Side-chain swaps in a minibinder against a Frankiaceae thioredoxin

The site on this target, a thiol-disulfide isomerase or thioredoxin from Frankiaceae, posed a problem of mixed chemistry. A tryptophan and a largely nonpolar loop lay among arginines and acidic residues, so one small binder had to meet both greasy and charged surfaces. All structures and binding effects described here came from computational prediction, and none was measured in a laboratory.

Target sequence: MIPAVDRKPAPAMSGRTLTGDAFDLSSIRGRPAVVNFWASWCGPCRAETRALVEMAQTHPEVAFIGVNREADGSSAARAFVRDNAVRYPNIVDERGTVAARWNVPGLPTTFVLDSDGRIAARLFSAVTSESLNAVIAGLT

Starting binder, 68 residues: DKEEKFKKVKELVEEIFKERFGDDWKFMMESALPDPESARSFLKYMIENNDGNILTKEEAEEFLKKLD

The predicted pose of the binder on its target:
Amino acid sequence: MIPAVDRKPAPAMSGRTLTGDAFDLSSIRGRPAVVNFWASWCGPCRAETRALVEMAQTHPEVAFIGVNREADGSSAARAFVRDNAVRYPNIVDERGTVAARWNVPGLPTTFVLDSDGRIAARLFSAVTSESLNAVIAGLT
Amino acid sequence: DKEEKFKKVKELVEEIFKERFGDDWKFMMESALPDPESARSFLKYMIENNDGNILTKEEAEEFLKKLD
């Protein structure tokens, strides 16, 4: 957990979700957030999805946002979110522009933002219910 | 031996990713083949979902055999 005085604002993020809706990260200001970078072809991303879905369901005060990077369009990503009941928005980052702006080295990568939109944690490996819960608890 | 097989597969995939993804090749390698178990999962996914845009089914089958 990055101490509050050392936190930096998350980079800008806007785009179209897998369902075609416009999304801008500024819309969730005032709430803590979990921003998860993933792709359906990434094995560890598939392995962590149940934990993310569970945490989103049990923490309605936290905004969950996925950033999806597929190599070949969004068809596989849409099937994946449907099959795993991922209900939170997922931004299409087909060209990898958002991942580059956020300095994501590889997938999965999960950022935890505080309610001021500052980066409180970066998780560079698959998350678990335990690891996410610990970081979310640290925000309060 | 297992580590050597994985290293050889990574080298082969790396050359393909450099050609197909340019400056993004490291991101793709770290995401697809960070360790042997993840690499196996990725290669099986490529075989089953045969999009051809990352690896062809034929390439993935060849590399999966080399991991064994």
């Amino acid at each position: 957990m990055i101490p509050a005085v050392d936190r930096k604002p998350a980079p800008a993020m806007s785009g179209r979700t897998l369902t075609g809706d416009a999304f801008d990260l500024s819309s969730i200001r005032g709430r803590p957030a979990v921003v998860n970078f993933w792709a359906s072809w990434c094995g560890p991303c598939r392995a962590e999805t149940r934990a993310l879905v569970e945490m989103a369901q049990t923490h309605p005060e936290v905004a969950f946002i996925g950033v999806n990077r597929e190599a070949d369009g969004s068809s596989a990503a849409r099937a994946f979110v449907r099959d795993n009941a991922v209900r939170y928005p997922n931004i299409v980052d087909e060209r990898g522009t958002v991942a580059a702006r956020w300095n994501v080295p590889g997938l999965p990568t999960t950022f935890v933002l505080d309610s001021d939109g500052r980066i409180a944690a970066r998780l560079f490996s698959a998350v678990t219910s335990e690891s996410l819960n610990a970081v979310i608890a640290g925000l309060t | 031996d297992k580590e050597e097989k994985f290293k050889k597969v990574k080298e082969l995939v790396e050359e393909i990713f450099k050609e197909r993804f340019g400056d993004d090749w490291k991101f793709m390698m770290e995401s697809a083949l960070p360790d042997p178990e993840s690499a196996r999962s990725f290669l099986k996914y490529m075989i089953e979902n045969n999009d051809g845009n990352i690896l062809t089914k034929e390439e993935a089958e060849e590399f999966l055999k080399k991991l064994d």

In the starting model, binder helices 2 and 3 and the loop after them gathered around target W41. Helix 2 also reached target R69 and the V104–L107 loop, while the binder's own loop lay near target A71 and D72. Each round tested one swap on the best design so far, called the parent.

Round 1. The binder bearing A32E was predicted to stick to the target far less well than the parent. A32, in helix 2, had rested against target W41, and with glutamate there the model could not place the binder reliably. A larger, charged side chain probably fitted poorly against the indole ring. The swap was dropped.

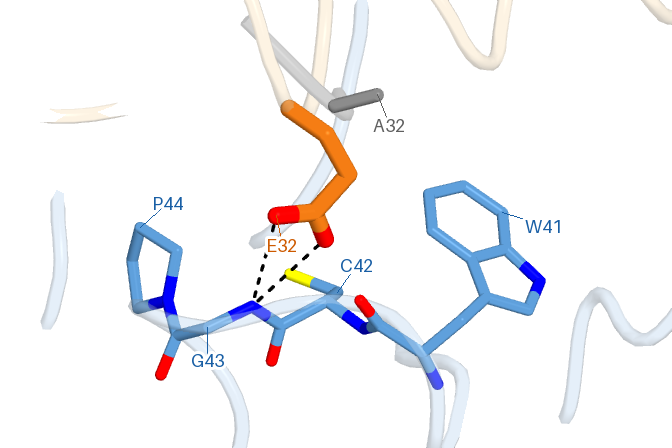
A32E near target W41, C42, G43 and P44, with the old side chain in gray, the new one in orange and target residues in blue. In every panel, a dashed line is a polar contact in that particular model; the discussion ignores those that don't recur across predictions.

Round 2. The model indicated that F27K greatly weakened the interface. The F27 ring in helix 2 had lain against target R69, V104, P105, G106 and L107, and the variant had no dependable binding arrangement. Lysine presumably covered this mostly nonpolar patch badly while bringing a positive charge near the arginine. F27 stayed.

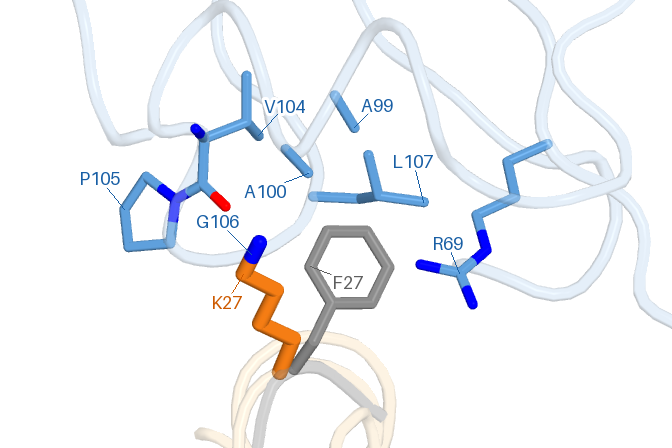
F27K, overlaid on the parent's pose, with target R69, A99, A100 and V104–L107.

Round 3. With A32I applied, binding was expected to fall steeply. Isoleucine kept the nonpolar character of the alanine that had touched target W41, yet the binder's placement again became uncertain. Together with the glutamate result, this suggested that the position had little room, whatever the polarity. Alanine was retained.

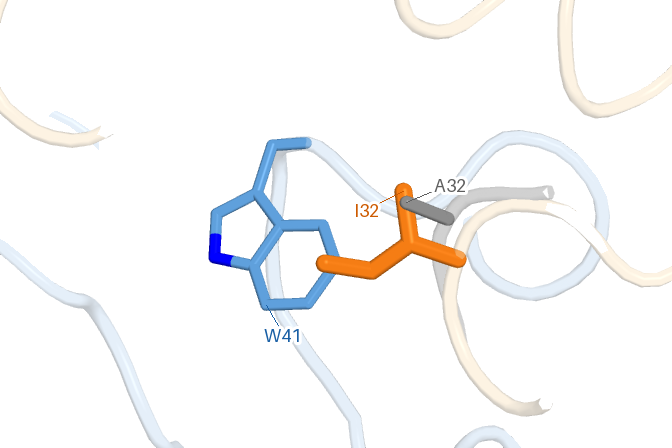
A32I, overlaid on the parent's pose, beside target W41.

Round 4. For mutant F27Y, predicted binding was greatly diminished. Tyrosine added only a hydroxyl to the ring that had met target R69 and V104–L107, but no reliable complex emerged. The patch may have offered that group neither space nor a hydrogen-bond partner. The parent was unchanged.

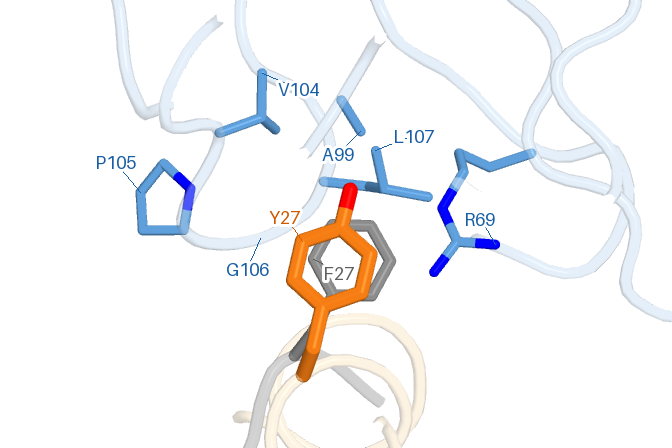
F27Y with target R69, A99 and V104–L107.

Round 5. The D51L binder was predicted to hold the target about as well as the parent. D51, in the binder loop, had sat close to the like charge of target D72. Leucine removed that pairing but only grazed target W41 and D72, and losing the charge was apparently not enough on its own. The swap was not adopted.

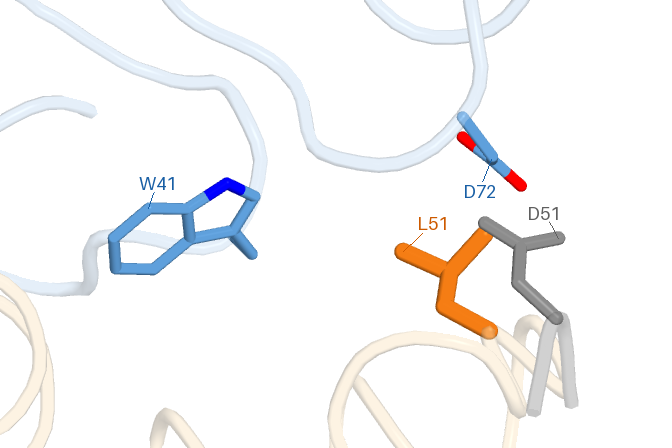
D51L with target W41 and D72.

Round 6. According to the model, E30Y weakened the interface severely. E30, in helix 2, had made only marginal contact with target P105, G106 and L107, yet the tyrosine variant could not be positioned with any certainty. A bulky ring may have crowded that loop, although such faint contacts did not explain so large a loss. E30 was kept.

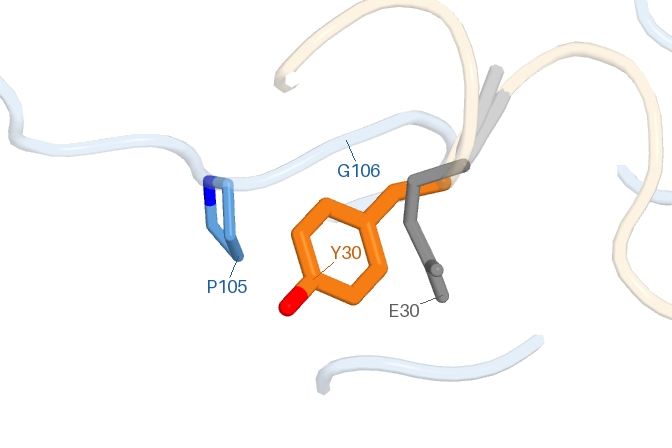
E30Y, overlaid on the parent's pose, near target P105 and G106.

Round 7. When D51K was applied, computed binding went up. In place of an aspartate close to target D72, the binder loop now had a lysine that hydrogen-bonded to target S75. Since neutral leucine had made little difference, the gain probably came from what lysine added, a hydrogen-bond donor and a positive charge near an acid. This design became the parent.

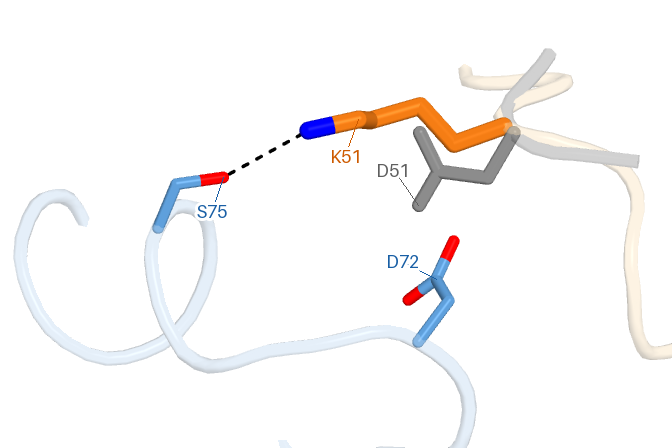
D51K with target D72 and S75.

Round 8. Mutant N53K showed enhanced binding in the prediction. The loop asparagine had leaned on target D72, and lysine did the same, presumably with a better match of charge. Elsewhere, binder F27 gained contact with target V104, binder M46 with target W41 and binder K51 with target D72, which suggested a closer fit overall. The swap was carried forward, giving a D51K+N53K parent.

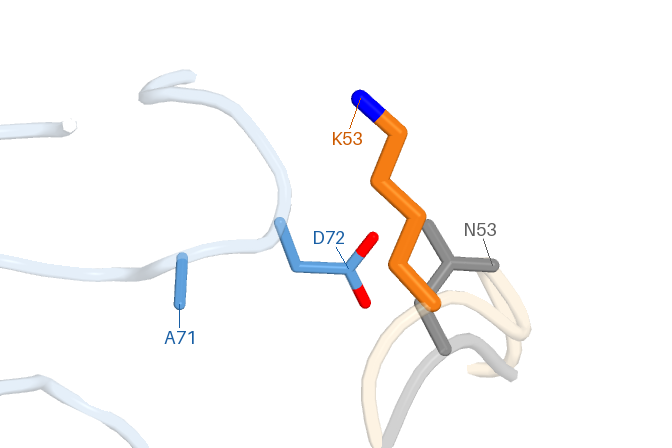
N53K with target A71 and D72.

Round 9. The binder carrying I54Q was predicted to stick less well than the parent. I54, in the loop, had nestled against target W41, A71 and D72, whereas glutamine reached only the first two. The three contacts gained in round 8 also disappeared. A flexible, polar side chain seemed a poor substitute for a branched hydrocarbon here, and I54 stayed.

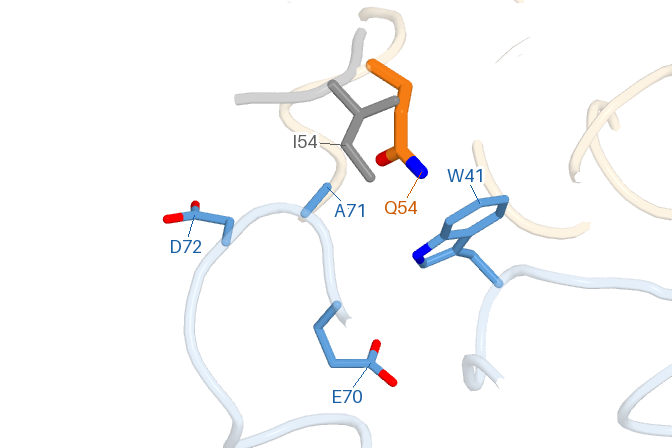
I54Q with target W41, E70, A71 and D72.

Round 10. The model found that K53D weakened the interface. Aspartate still lay against target D72, as lysine had, but now set one negative charge beside another, and the three contacts from round 8 were lost here too. Lysine had thus outdone both asparagine and aspartate, consistent with a preference for positive charge at this position. K53 was retained.

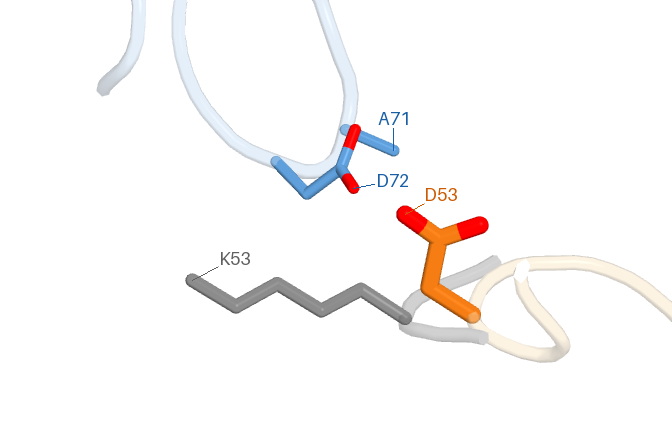
K53D with target A71 and D72.

Round 11. With I54V in place, binding was expected to go down. Where isoleucine had pressed against target W41, A71 and D72, valine merely brushed those residues and target E70. A new contact between binder D24 and target R69 did not compensate. Being one carbon smaller, valine probably left the space underfilled, and the swap was discarded.

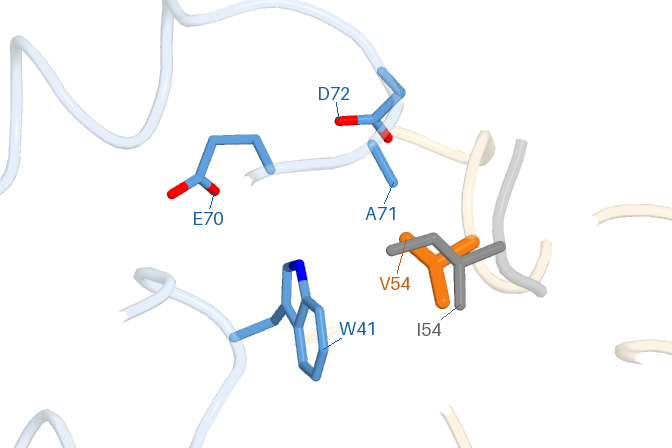
I54V with target W41, E70, A71 and D72.

Round 12. For mutant Y45S, predicted binding was enhanced. Y45, in helix 3, had hydrogen-bonded to target S40 and lain against target S40 and W41. Serine gave up S40, kept the W41 contact and hydrogen-bonded to target R46, while binder G52 gained a backbone hydrogen bond to target D72. The smaller side chain may have let the helix and loop settle more favorably. Y45S joined the two lysines in the parent.

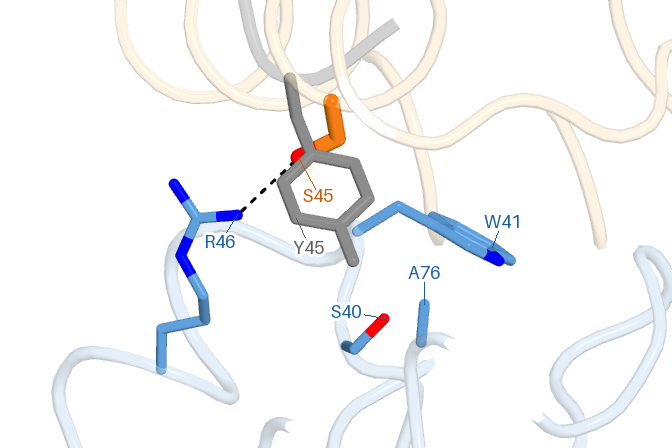
Y45S with target S40, W41, R46 and A76.

Round 13. The A32P binder was predicted to grip the target far more weakly than the parent. Alanine's contact with target W41 gave way to a complex that the model could not define. Proline lacks the backbone NH that a helix uses and adds a rigid ring, so it may have distorted helix 2 as well as crowding the tryptophan. A32 stayed.

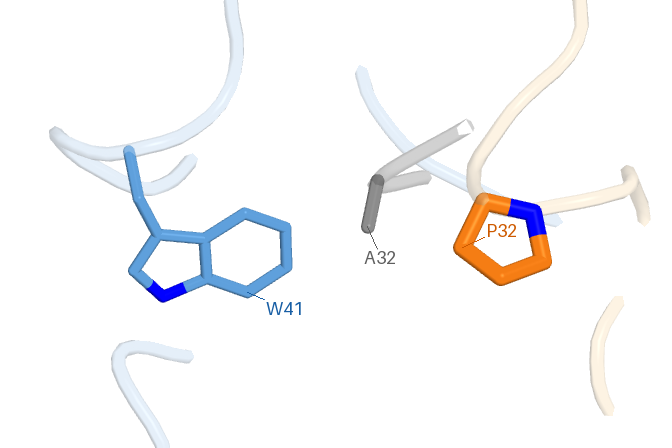
A32P, overlaid on the parent's pose, beside target W41.

Round 14. The model indicated that S41Y strengthened the interface. Binder S41, in helix 3, had offered a hydrogen bond to target R46. Tyrosine instead hydrogen-bonded to the backbone of target S40 and spread across target W41, C42, G43 and R46, and binder K53 gained a salt bridge with target E94. The ring probably helped by covering surface that serine could not reach while still supplying a hydroxyl. The swap was carried forward.

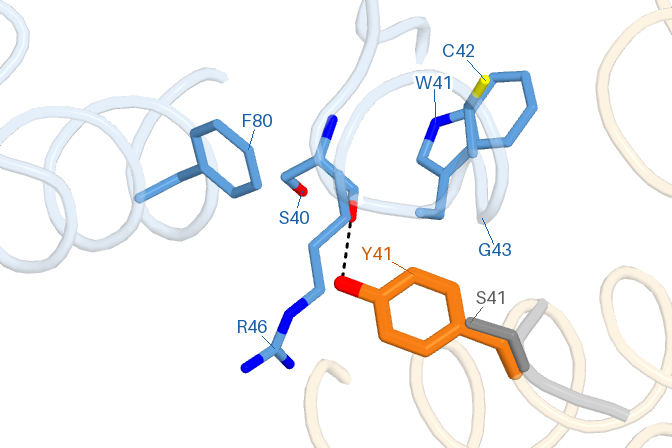
Binder swap S41Y with target S40, W41, C42, G43, R46 and F80.

Round 15. When I54T was applied, computed binding dropped sharply. Threonine made two hydrogen bonds to target D72, one involving backbone, but gave up isoleucine's close fit against target W41, A71 and D72. The salt bridge from binder K53 to target E94 was also lost. As with glutamine and valine, reduced nonpolar contact was the likely cost, and the new hydrogen bonds did not repay it. I54 was kept.

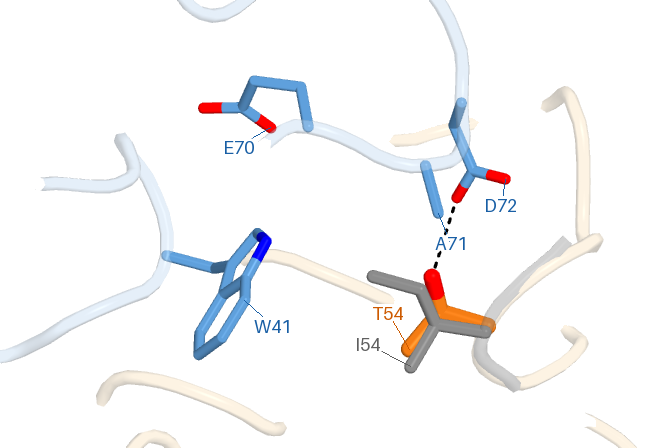
I54T with target W41, E70, A71 and D72.

Round 16. Mutant M28D had greatly diminished binding in the prediction. M28, in helix 2, had been one of the side chains surrounding target W41, and the variant found no trustworthy placement. A short carboxylate probably could not replace methionine's long nonpolar contact, and would have been costly to strip of water. The swap was rejected.

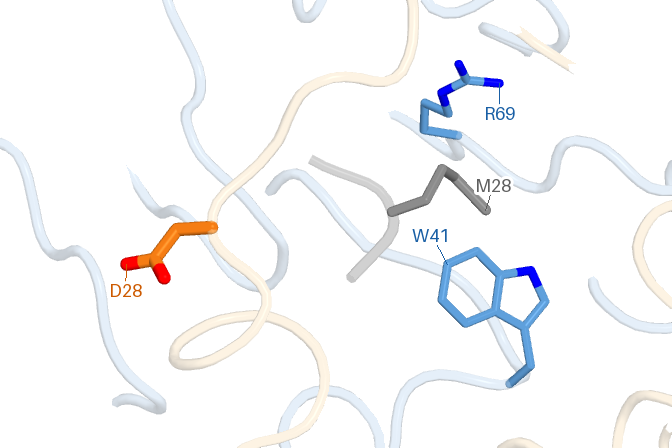
M28D, overlaid on the parent's pose, with target W41 and R69.

Round 17. The binder bearing F27E was predicted to stick far less well than the parent. F27 by then touched target A99 as well as R69 and V104–L107, and with glutamate the binding arrangement was left unresolved. An acid might in principle have paired with the arginine, but the losses with lysine, tyrosine and glutamate all pointed to a need for a wholly nonpolar side chain. F27 was retained.

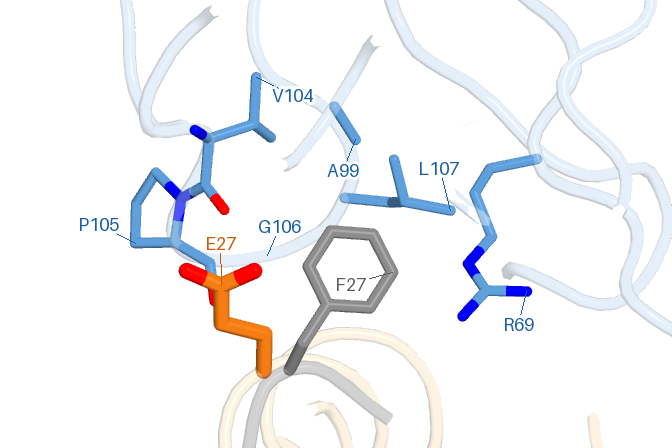
F27E, overlaid on the parent's pose, with target R69, A99 and V104–L107.

The best design overall was the one from round 14, S41Y+Y45S+D51K+N53K. It was predicted to bind far better than the starting binder, and its interface was modelled with confidence.

Final binder: DKEEKFKKVKELVEEIFKERFGDDWKFMMESALPDPESARYFLKSMIENNKGKILTKEEAEEFLKKLD

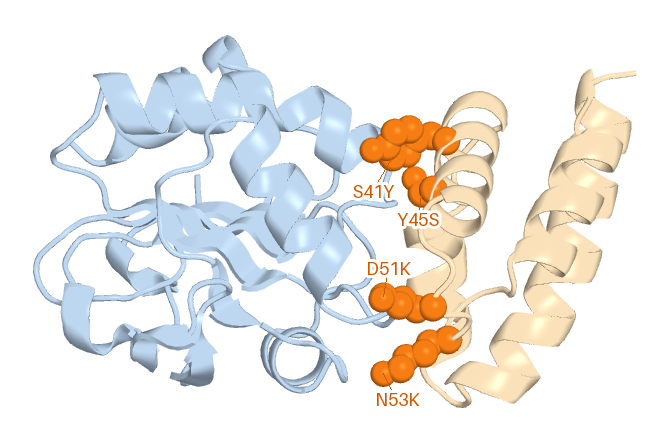
The whole final complex, with the target in pale blue, the binder in pale orange and side chains that differ from the start as orange spheres.

Taken together, the predictions favored a close, mostly nonpolar collar around target W41. Binder M28, A32 and I54 all contributed, with a long nonpolar side chain preferred at 28, a very small one at 32 and a full-sized isoleucine at 54. Binder F27 was the favored cover for target R69, A99 and V104–L107. Other contacts were never varied, so their preferences remained unknown. These included the salt bridge from binder D24 to target R69, the hydrogen bond from binder S31 to the backbone of target L107, binder S38 against target P44, and binder F42 and M46 against target W41.

On helix 3, the predictions favored serine at binder position 45 and tyrosine at 41, although that tyrosine was only tested with the serine present. In the binder loop they favored lysines at 51 and 53, facing target D72 and, for K53, target E94. The hydrogen bonds first seen from binder K51 to target S75 and from binder S45 to target R46 were absent from the final model, so neither appeared essential. The predictions disfavored charge or an added hydroxyl at binder position 27, an acid at 28 or 53, tyrosine at 30, bulk or proline at 32, and smaller or more polar side chains at 54.